Design review of a minibinder against a Puniceibacterium heat shock protein

This site asks a binder to cover exposed tryptophan and tyrosine rings while also satisfying the charged side chains scattered around them. The target is a heat shock protein from Puniceibacterium sp. IMCC21224, possibly one domain of it, and the binder is a 64-residue minibinder that meets it with two helices. Every structure and binding outcome here is computed, and nothing has been measured.

Target sequence: MWRALFLCSLMLSACAADETVFSYGAGERTWELQAVNGAPFPAKVALMFPRPGRIEGQGPCNRFSAAQRVPYPWFEAGPLIVTRLSCPDQQAEAQFLDLLSRMELARVDGDRLILSVWDGDELVFILRPDD

Starting binder: GLSPRQRREIRAERRELEREMRELAEKARTFPGFTRDERARLLEYISLMYKAALEQFKAEVAAQ

Computed backbone of the complex, before any changes:
Amino acid sequence: MWRALFLCSLMLSACAADETVFSYGAGERTWELQAVNGAPFPAKVALMFPRPGRIEGQGPCNRFSAAQRVPYPWFEAGPLIVTRLSCPDQQAEAQFLDLLSRMELARVDGDRLILSVWDGDELVFILRPDD
Amino acid sequence: GLSPRQRREIRAERRELEREMRELAEKARTFPGFTRDERARLLEYISLMYKAALEQFKAEVAAQ
């Protein structure tokens, strides 16, 4: 009885520790940018949440990462760390990274991840199939 | 578009709605009777409701 209560306490503490979007359906999946404000985006972008509190991704030119520690349904990318490669799509990449840095809300809706501000821009990602 | 006064009114209402949403979301997050899925559905509903409330307020201000 005593040991069972201790184990339950440890399990509850671990389960209750993460309230970020990682634990609400986004974690350990790859999300591909489908649309910005309802229009197809002209470059390939992948977004991932490899563990609680983290964003990682691949733009058309660069890899990027940031912290993401606010609880769902809120979203906040911390300062972005970005590699320094140039490529033909770098302007589209800069546009995406600027948008990502300003997102305030997240919603995971089946195979869609929707990032948005309260009264403006919206990013829609679609789930990449497992490979 | 919108006047400086109208923009100030919208910013003030957004701050109030955001404060309310944070309080309600925190209550939903800490309610012991919900599974993770039930909490997720409620948090999504709360988020959509407050976004809609802001959009309605903006439309009312623009119609003045």
């Amino acid at each position: 009885m005593w040991r069972a209560l201790f184990l339950c306490s440890l399990m509850l503490s671990a389960c209750a520790a993460d309230e970020t979007v990682f634990s609400y359906g986004a974690g350990e999946r790859t999300w591909e940018l489908q649309a910005v404000n309802g229009a197809p985006f002209p470059a390939k972008v992948a977004l991932m949440f490899p563990r609680p509190g983290r964003i990682e991704g691949q733009g058309p030119c660069n890899r990027f990462s940031a912290a993401q520690r606010v609880p769902y349904p809120w979203f906040e990318a911390g300062p972005l760390i970005v590699t320094r490669l140039s490529c033909p799509d770098q302007q589209a990449e800069a546009q995406f990274l600027d948008l990502l840095s300003r997102m305030e809300l997240a919603r995971v809706d089946g195979d869609r991840l929707i990032l948005s501000v309260w009264d403006g821009d919206e990013l829609v990602f679609i789930l990449r199939p497992d490979d | 578009g919108l006047s400086p006064r109208q923009r100030r009114e919208i910013r003030a209402e957004r701050r109030e709605l955001e404060r309310e949403m944070r309080e309600l979301a925190e209550k939903a997050r800490t309610f012991p009777g919900f599974t993770r899925d039930e909490r997720a559905r409620l948090l999504e509903y709360i988020s959509l409701m407050y976004k809609a409330a802001l959009e309605q307020f903006k439309a009312e201000v623009a119609a003045q």

All substitutions are in the binder. Each variant is made from, and compared with, the best design so far.

The first variant has glycine in place of Ala40, a second-helix residue that rests against the target's Tyr24. What follows for predicted binding is an enhancement, and the glycine is carried forward. It only grazes the target's Tyr24 and Tyr72, but the binder's Arg36 and Arg39 both gain hydrogen bonds to that Tyr24. The binder's Glu44 leaves the target's Tyr72 and forms a salt bridge with its Arg107. Removing the methyl group may give the tyrosine room to settle against the helix.

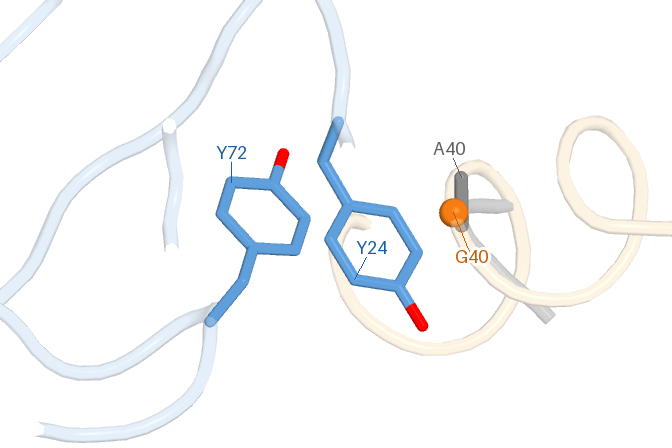
Glycine in place of Ala40 beside the target's Tyr24 and Tyr72, with the old side chain gray, the new one orange and target residues blue. The close-ups each come from a single predicted structure, whose polar contacts are dashed; only those that persist from model to model count as bonds in the text.

Next come proline in place of Arg39 and arginine in place of Gly40. Arg39 pairs with the target's Glu19 and bonds to its Tyr24, which Gly40 skims. If both are made, binding is likely to be far poorer. Arg40 reaches the target's Tyr24, Tyr72 and Val108 backbone, but Pro39 hardly makes contact, and the binder's Arg36 loses its hydrogen bonds. The lost charge, a proline-distorted helix or crowding could each be responsible.

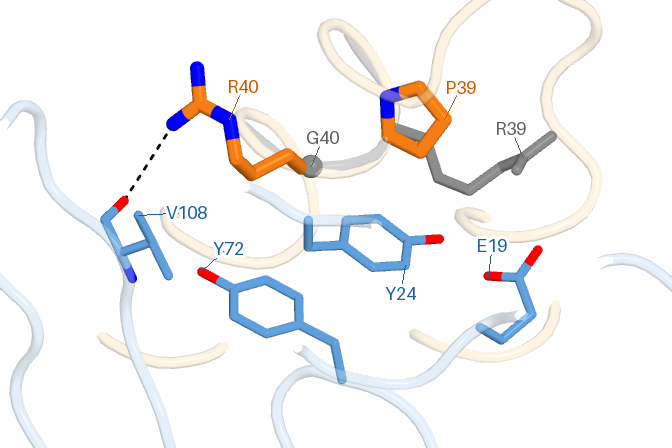
Proline in place of Arg39 and arginine in place of Gly40, with the target's Glu19, Tyr24, Tyr72 and Val108.

Another variant puts isoleucine in place of Gly40, beside the target's tyrosines, and tyrosine in place of Leu48, which lies against the target's Arg107. In terms of predicted binding, this is a large step backward. No reliable bound arrangement emerges. Both substitutions add bulk, so crowding is plausible, though neither can be singled out.

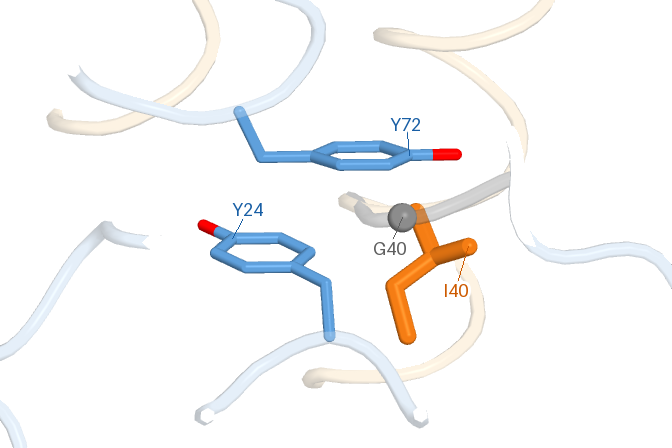
Isoleucine in place of Gly40, with the target's Tyr24 and Tyr72.

On the first helix, Arg29 lies along the target's Glu19 and Pro71 and hydrogen-bonds to its Tyr72 backbone. Isoleucine in place of Arg29 greatly weakens predicted binding. The model no longer places the binder with confidence. A short, branched hydrocarbon probably lacks the reach for this surface, and its side chain cannot donate a hydrogen bond.

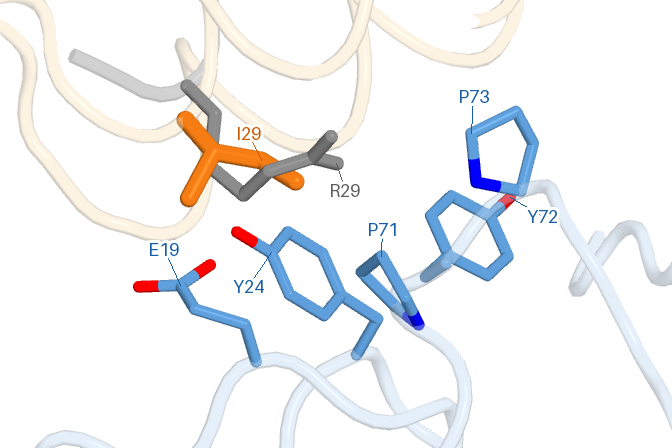
Isoleucine in place of Arg29, with the target's Glu19, Pro71 and Tyr72.

Glutamine in place of Arg36 alters a second-helix residue that bonds to the target's Asp18 backbone, Glu19 and Tyr24 and touches its Ser23. This variant shows poorer predicted binding. Gln36 still touches the target's Tyr24 and finds its Ser23 backbone, but the salt bridge and the original hydrogen bonds are gone. Arginine's length and positive charge seem to suit this acidic loop.

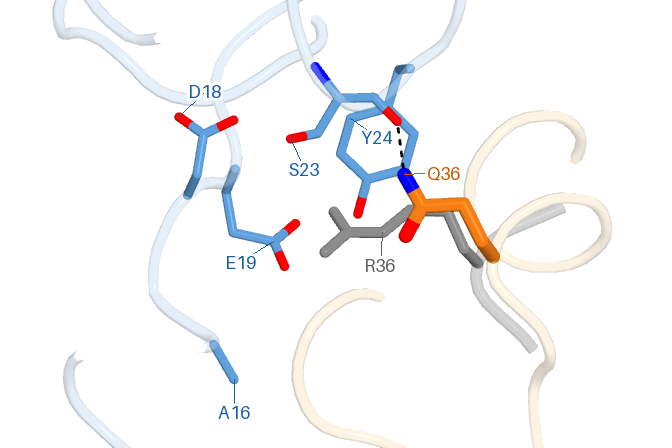
Glutamine in place of Arg36, with the target's Asp18, Glu19, Ser23 and Tyr24.

Arginine in place of Glu18 is paired with alanine in place of Leu43. Glu18 contacts the target's Trp118, and Leu43 nestles among its Tyr24, Tyr72 and Pro73. Should these be adopted, the target is expected to be held far more weakly. Arg18 gains a salt bridge to the target's Glu104, but the binder's Arg14 loses its own, and both Arg14 and Leu17 leave the target's Trp118. Ala43 keeps only the proline contact. Competition between the arginines and lost hydrophobic cover may both contribute.

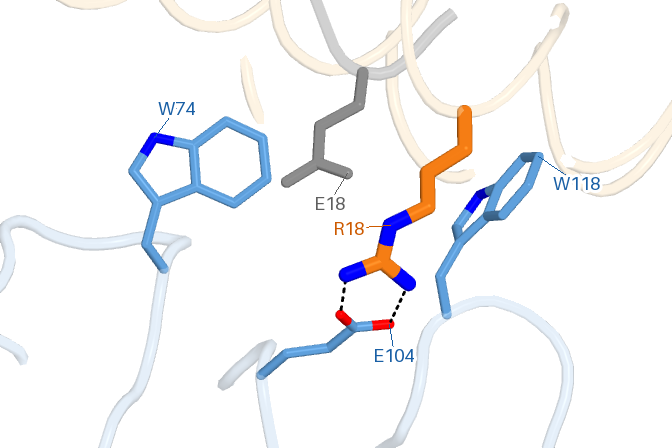
Arginine in place of Glu18, with the target's Trp74, Glu104 and Trp118.

The binder is next changed by glutamate in place of Arg36 and alanine in place of Glu44, residues that pair with the target's Glu19 and Arg107 respectively. The predicted result is severe impairment. No dependable complex is found. Both salt bridges become impossible, and Glu36 would probably be repelled by the target's Asp18 and Glu19.

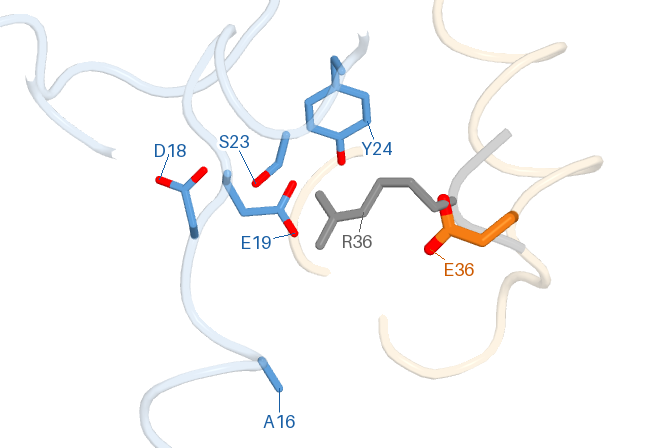
Glutamate in place of Arg36, laid onto the earlier design's pose near the target's Asp18, Glu19 and Tyr24.

Lysine in place of Arg14 comes with histidine in place of Met21, both on the first helix. Arg14 pairs with the target's Glu104 and touches its Trp118, while Met21 spans its Trp74 and Trp118. With these substitutions, binding is likely to be poorer. The binder sits differently, and neither new residue keeps a steady contact. Retaining the charge at 14 is not enough here, perhaps because the tryptophans lose their nonpolar partner at 21.

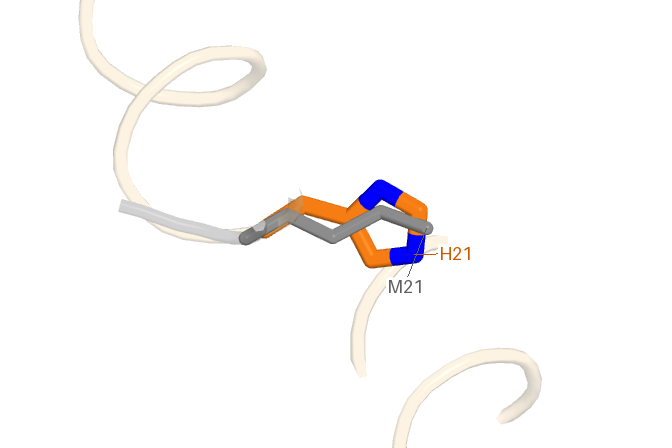
Histidine in place of Met21, with the old binder laid onto the new pose and no target residue close enough to draw.

Phenylalanine in place of Met21 changes that tryptophan-spanning residue alone. For predicted binding, it is a major step back from the best design so far. Phe21 merely brushes the target's Trp74. The binder's Leu17 and Glu18 lose the target's Trp118, and its Arg14 loses the salt bridge, despite new contacts from its Tyr50 and Lys51. Flexible methionine apparently fits here better than a rigid ring.

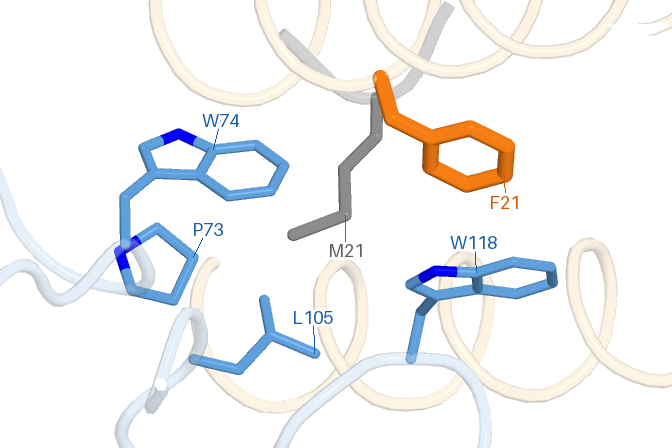
Phenylalanine in place of Met21, with the target's Pro73, Trp74, Leu105 and Trp118.

Leu43 touches the target's Tyr24, Tyr72 and Pro73, while Glu44 pairs with its Arg107 but lies near its like-charged Asp109. Isoleucine in place of Leu43, with aspartate in place of Glu44, leaves predicted binding about as it is, and neither is kept. Ile43 preserves the packing. Asp44 trades the salt bridge for a hydrogen bond to the target's Tyr72, and the binder's Arg39 loses its contacts. Gains and losses may cancel.

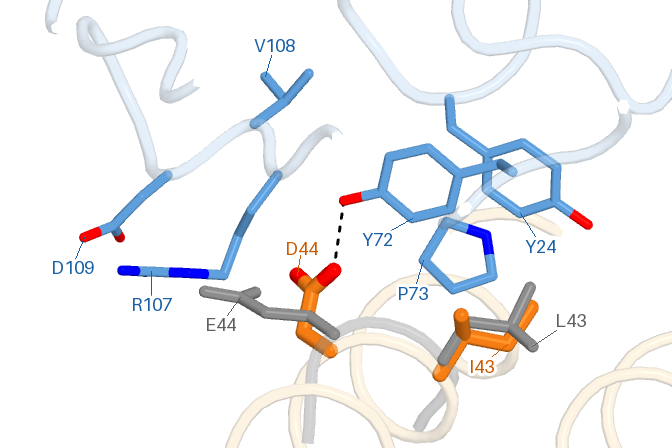
Isoleucine in place of Leu43 and aspartate in place of Glu44, with the target's Tyr24, Tyr72, Pro73, Arg107 and Asp109.

Tryptophan in place of Leu48 enlarges a residue lying against the target's Arg107. The variant shows weaker modelled binding. Trp48 finds no lasting contact, and the binder's Arg39 loses its hydrogen bond to the target's Tyr24. Aromatic rings can stack on arginine, but this position seems poorly placed for that.

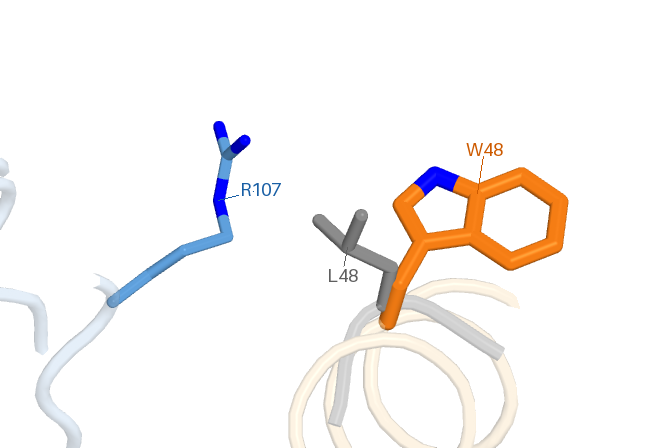
Tryptophan in place of Leu48, with the target's Arg107.

Histidine in place of Arg22, which touches the target's Trp74, is combined with isoleucine in place of Ala25, which has no steady partner. Should both be adopted, the predicted hold on the target is much weaker. Yet His22 keeps its contact, Ile25 reaches the target's Pro73 and Trp74, and the binder's Arg29 gains a salt bridge. The contacts do not explain the loss.

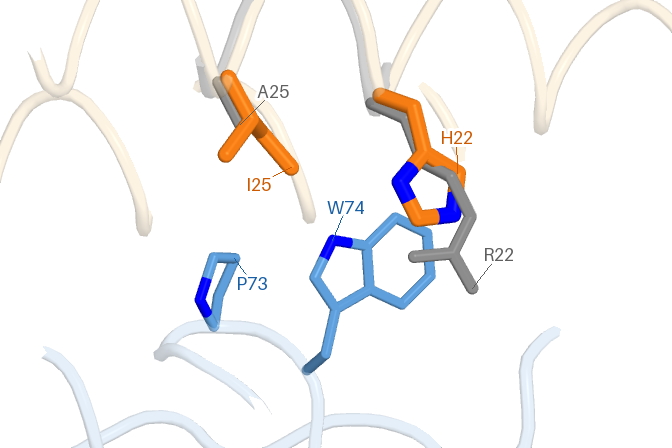
Histidine in place of Arg22 and isoleucine in place of Ala25, with the target's Pro73 and Trp74.

Near the end of the second helix, the binder is changed by tryptophan in place of Lys58, which just reaches the target's Asp119. A large impairment of binding is predicted. Trp58 has no stable partner. Losing a positive charge near the aspartate may matter, but so light a contact hardly accounts for the size of the drop.

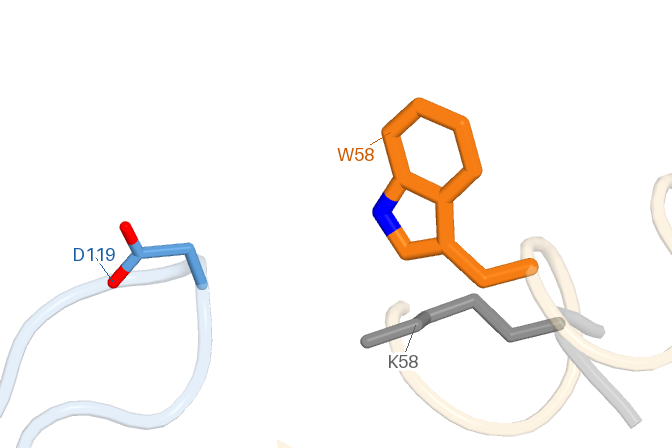
Tryptophan in place of Lys58, with the target's Asp119.

Valine in place of Leu17 shortens a contact with the target's Trp118, and lysine in place of Glu44 reverses the charge facing its Arg107. If both are made, binding is likely to be much poorer. Lys44 pairs with the target's Asp109, but Val17 loses the tryptophan, and the binder's Lys51 loses its hydrogen bond to the target's Ser116. The new salt bridge apparently cannot offset these losses and the one it replaces.

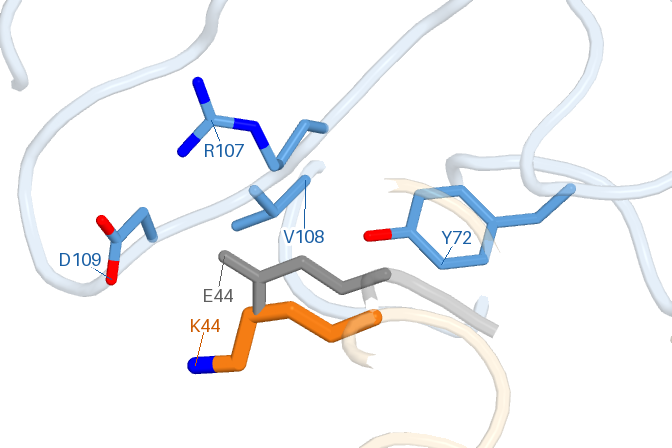
Lysine in place of Glu44, with the target's Tyr72, Arg107 and Asp109.

Lysine in place of Glu44, Arg107's partner on the binder, is also tried with isoleucine in place of Gly40, which skims the target's Tyr24 and Tyr72. Computed binding takes a large step backward. The binder's position is left uncertain. Both variants containing Ile40 behave this way, which suggests crowding, although it never appears alone.

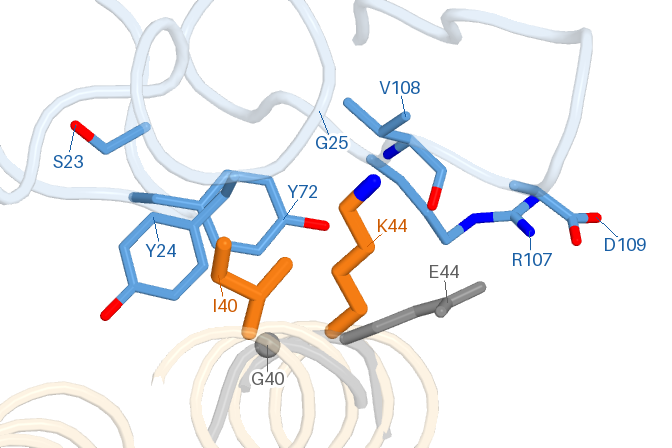
Isoleucine in place of Gly40 and lysine in place of Glu44, laid onto the earlier design's pose near the target's Tyr24, Tyr72 and Arg107.

Arg29 contacts the target's Glu19, Pro71 and Tyr72 backbone, and Glu44 sits by its Arg107 and Asp109. Tyrosine in place of Arg29, with aspartate in place of Glu44, strengthens predicted binding, and both are carried forward. Tyr29 preserves the arginine's contacts, including the backbone hydrogen bond, so reach and a donor seem to matter more than charge. Asp44 bonds to the target's Tyr72 and still touches its Arg107, while the binder's Arg39 loses a hydrogen bond. Neither substitution is tested alone, so the credit cannot be divided.

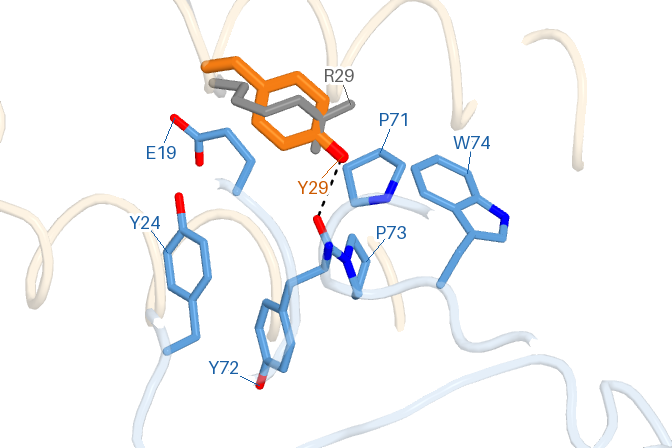
Tyrosine in place of Arg29, with the target's Glu19, Pro71 and Tyr72.

This last variant is the best overall. With Tyr29, Gly40 and Asp44, it has a confidently modelled interface and is predicted to bind far better than the starting design.

Final binder: GLSPRQRREIRAERRELEREMRELAEKAYTFPGFTRDERGRLLDYISLMYKAALEQFKAEVAAQ

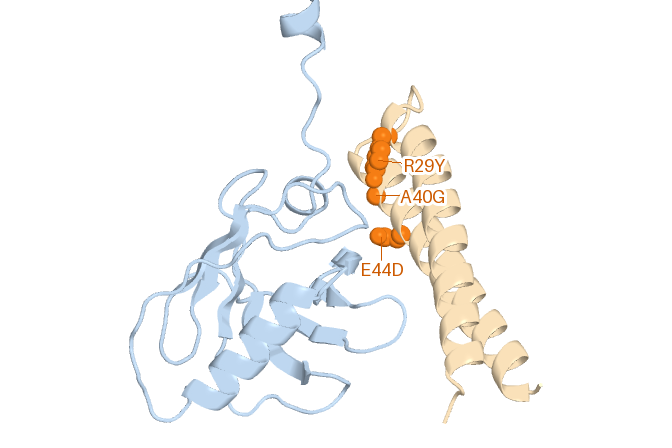
The final complex, with the target pale blue, the binder pale orange and the side chains that differ from the start as orange spheres.

The predictions favor flexible, nonpolar cover for the target's Trp74 and Trp118, supplied by the binder's Met21 and Leu17. Around the target's Tyr24, Tyr72 and Pro73, they favor glycine at binder position 40, leucine or possibly isoleucine at 43, and a long hydrogen-bond donor at 29. The target's acids are best met by the binder's Arg14, Arg36, Arg39 and Lys58, and its Arg107 by an acid at 44 and leucine at 48. The predictions argue against rings at 21, 48 and 58, isoleucine at 29 and loss of the positive charge at 36. Less firmly, since these come only in combinations, they discourage bulk at 40, proline at 39 and lysine at 44.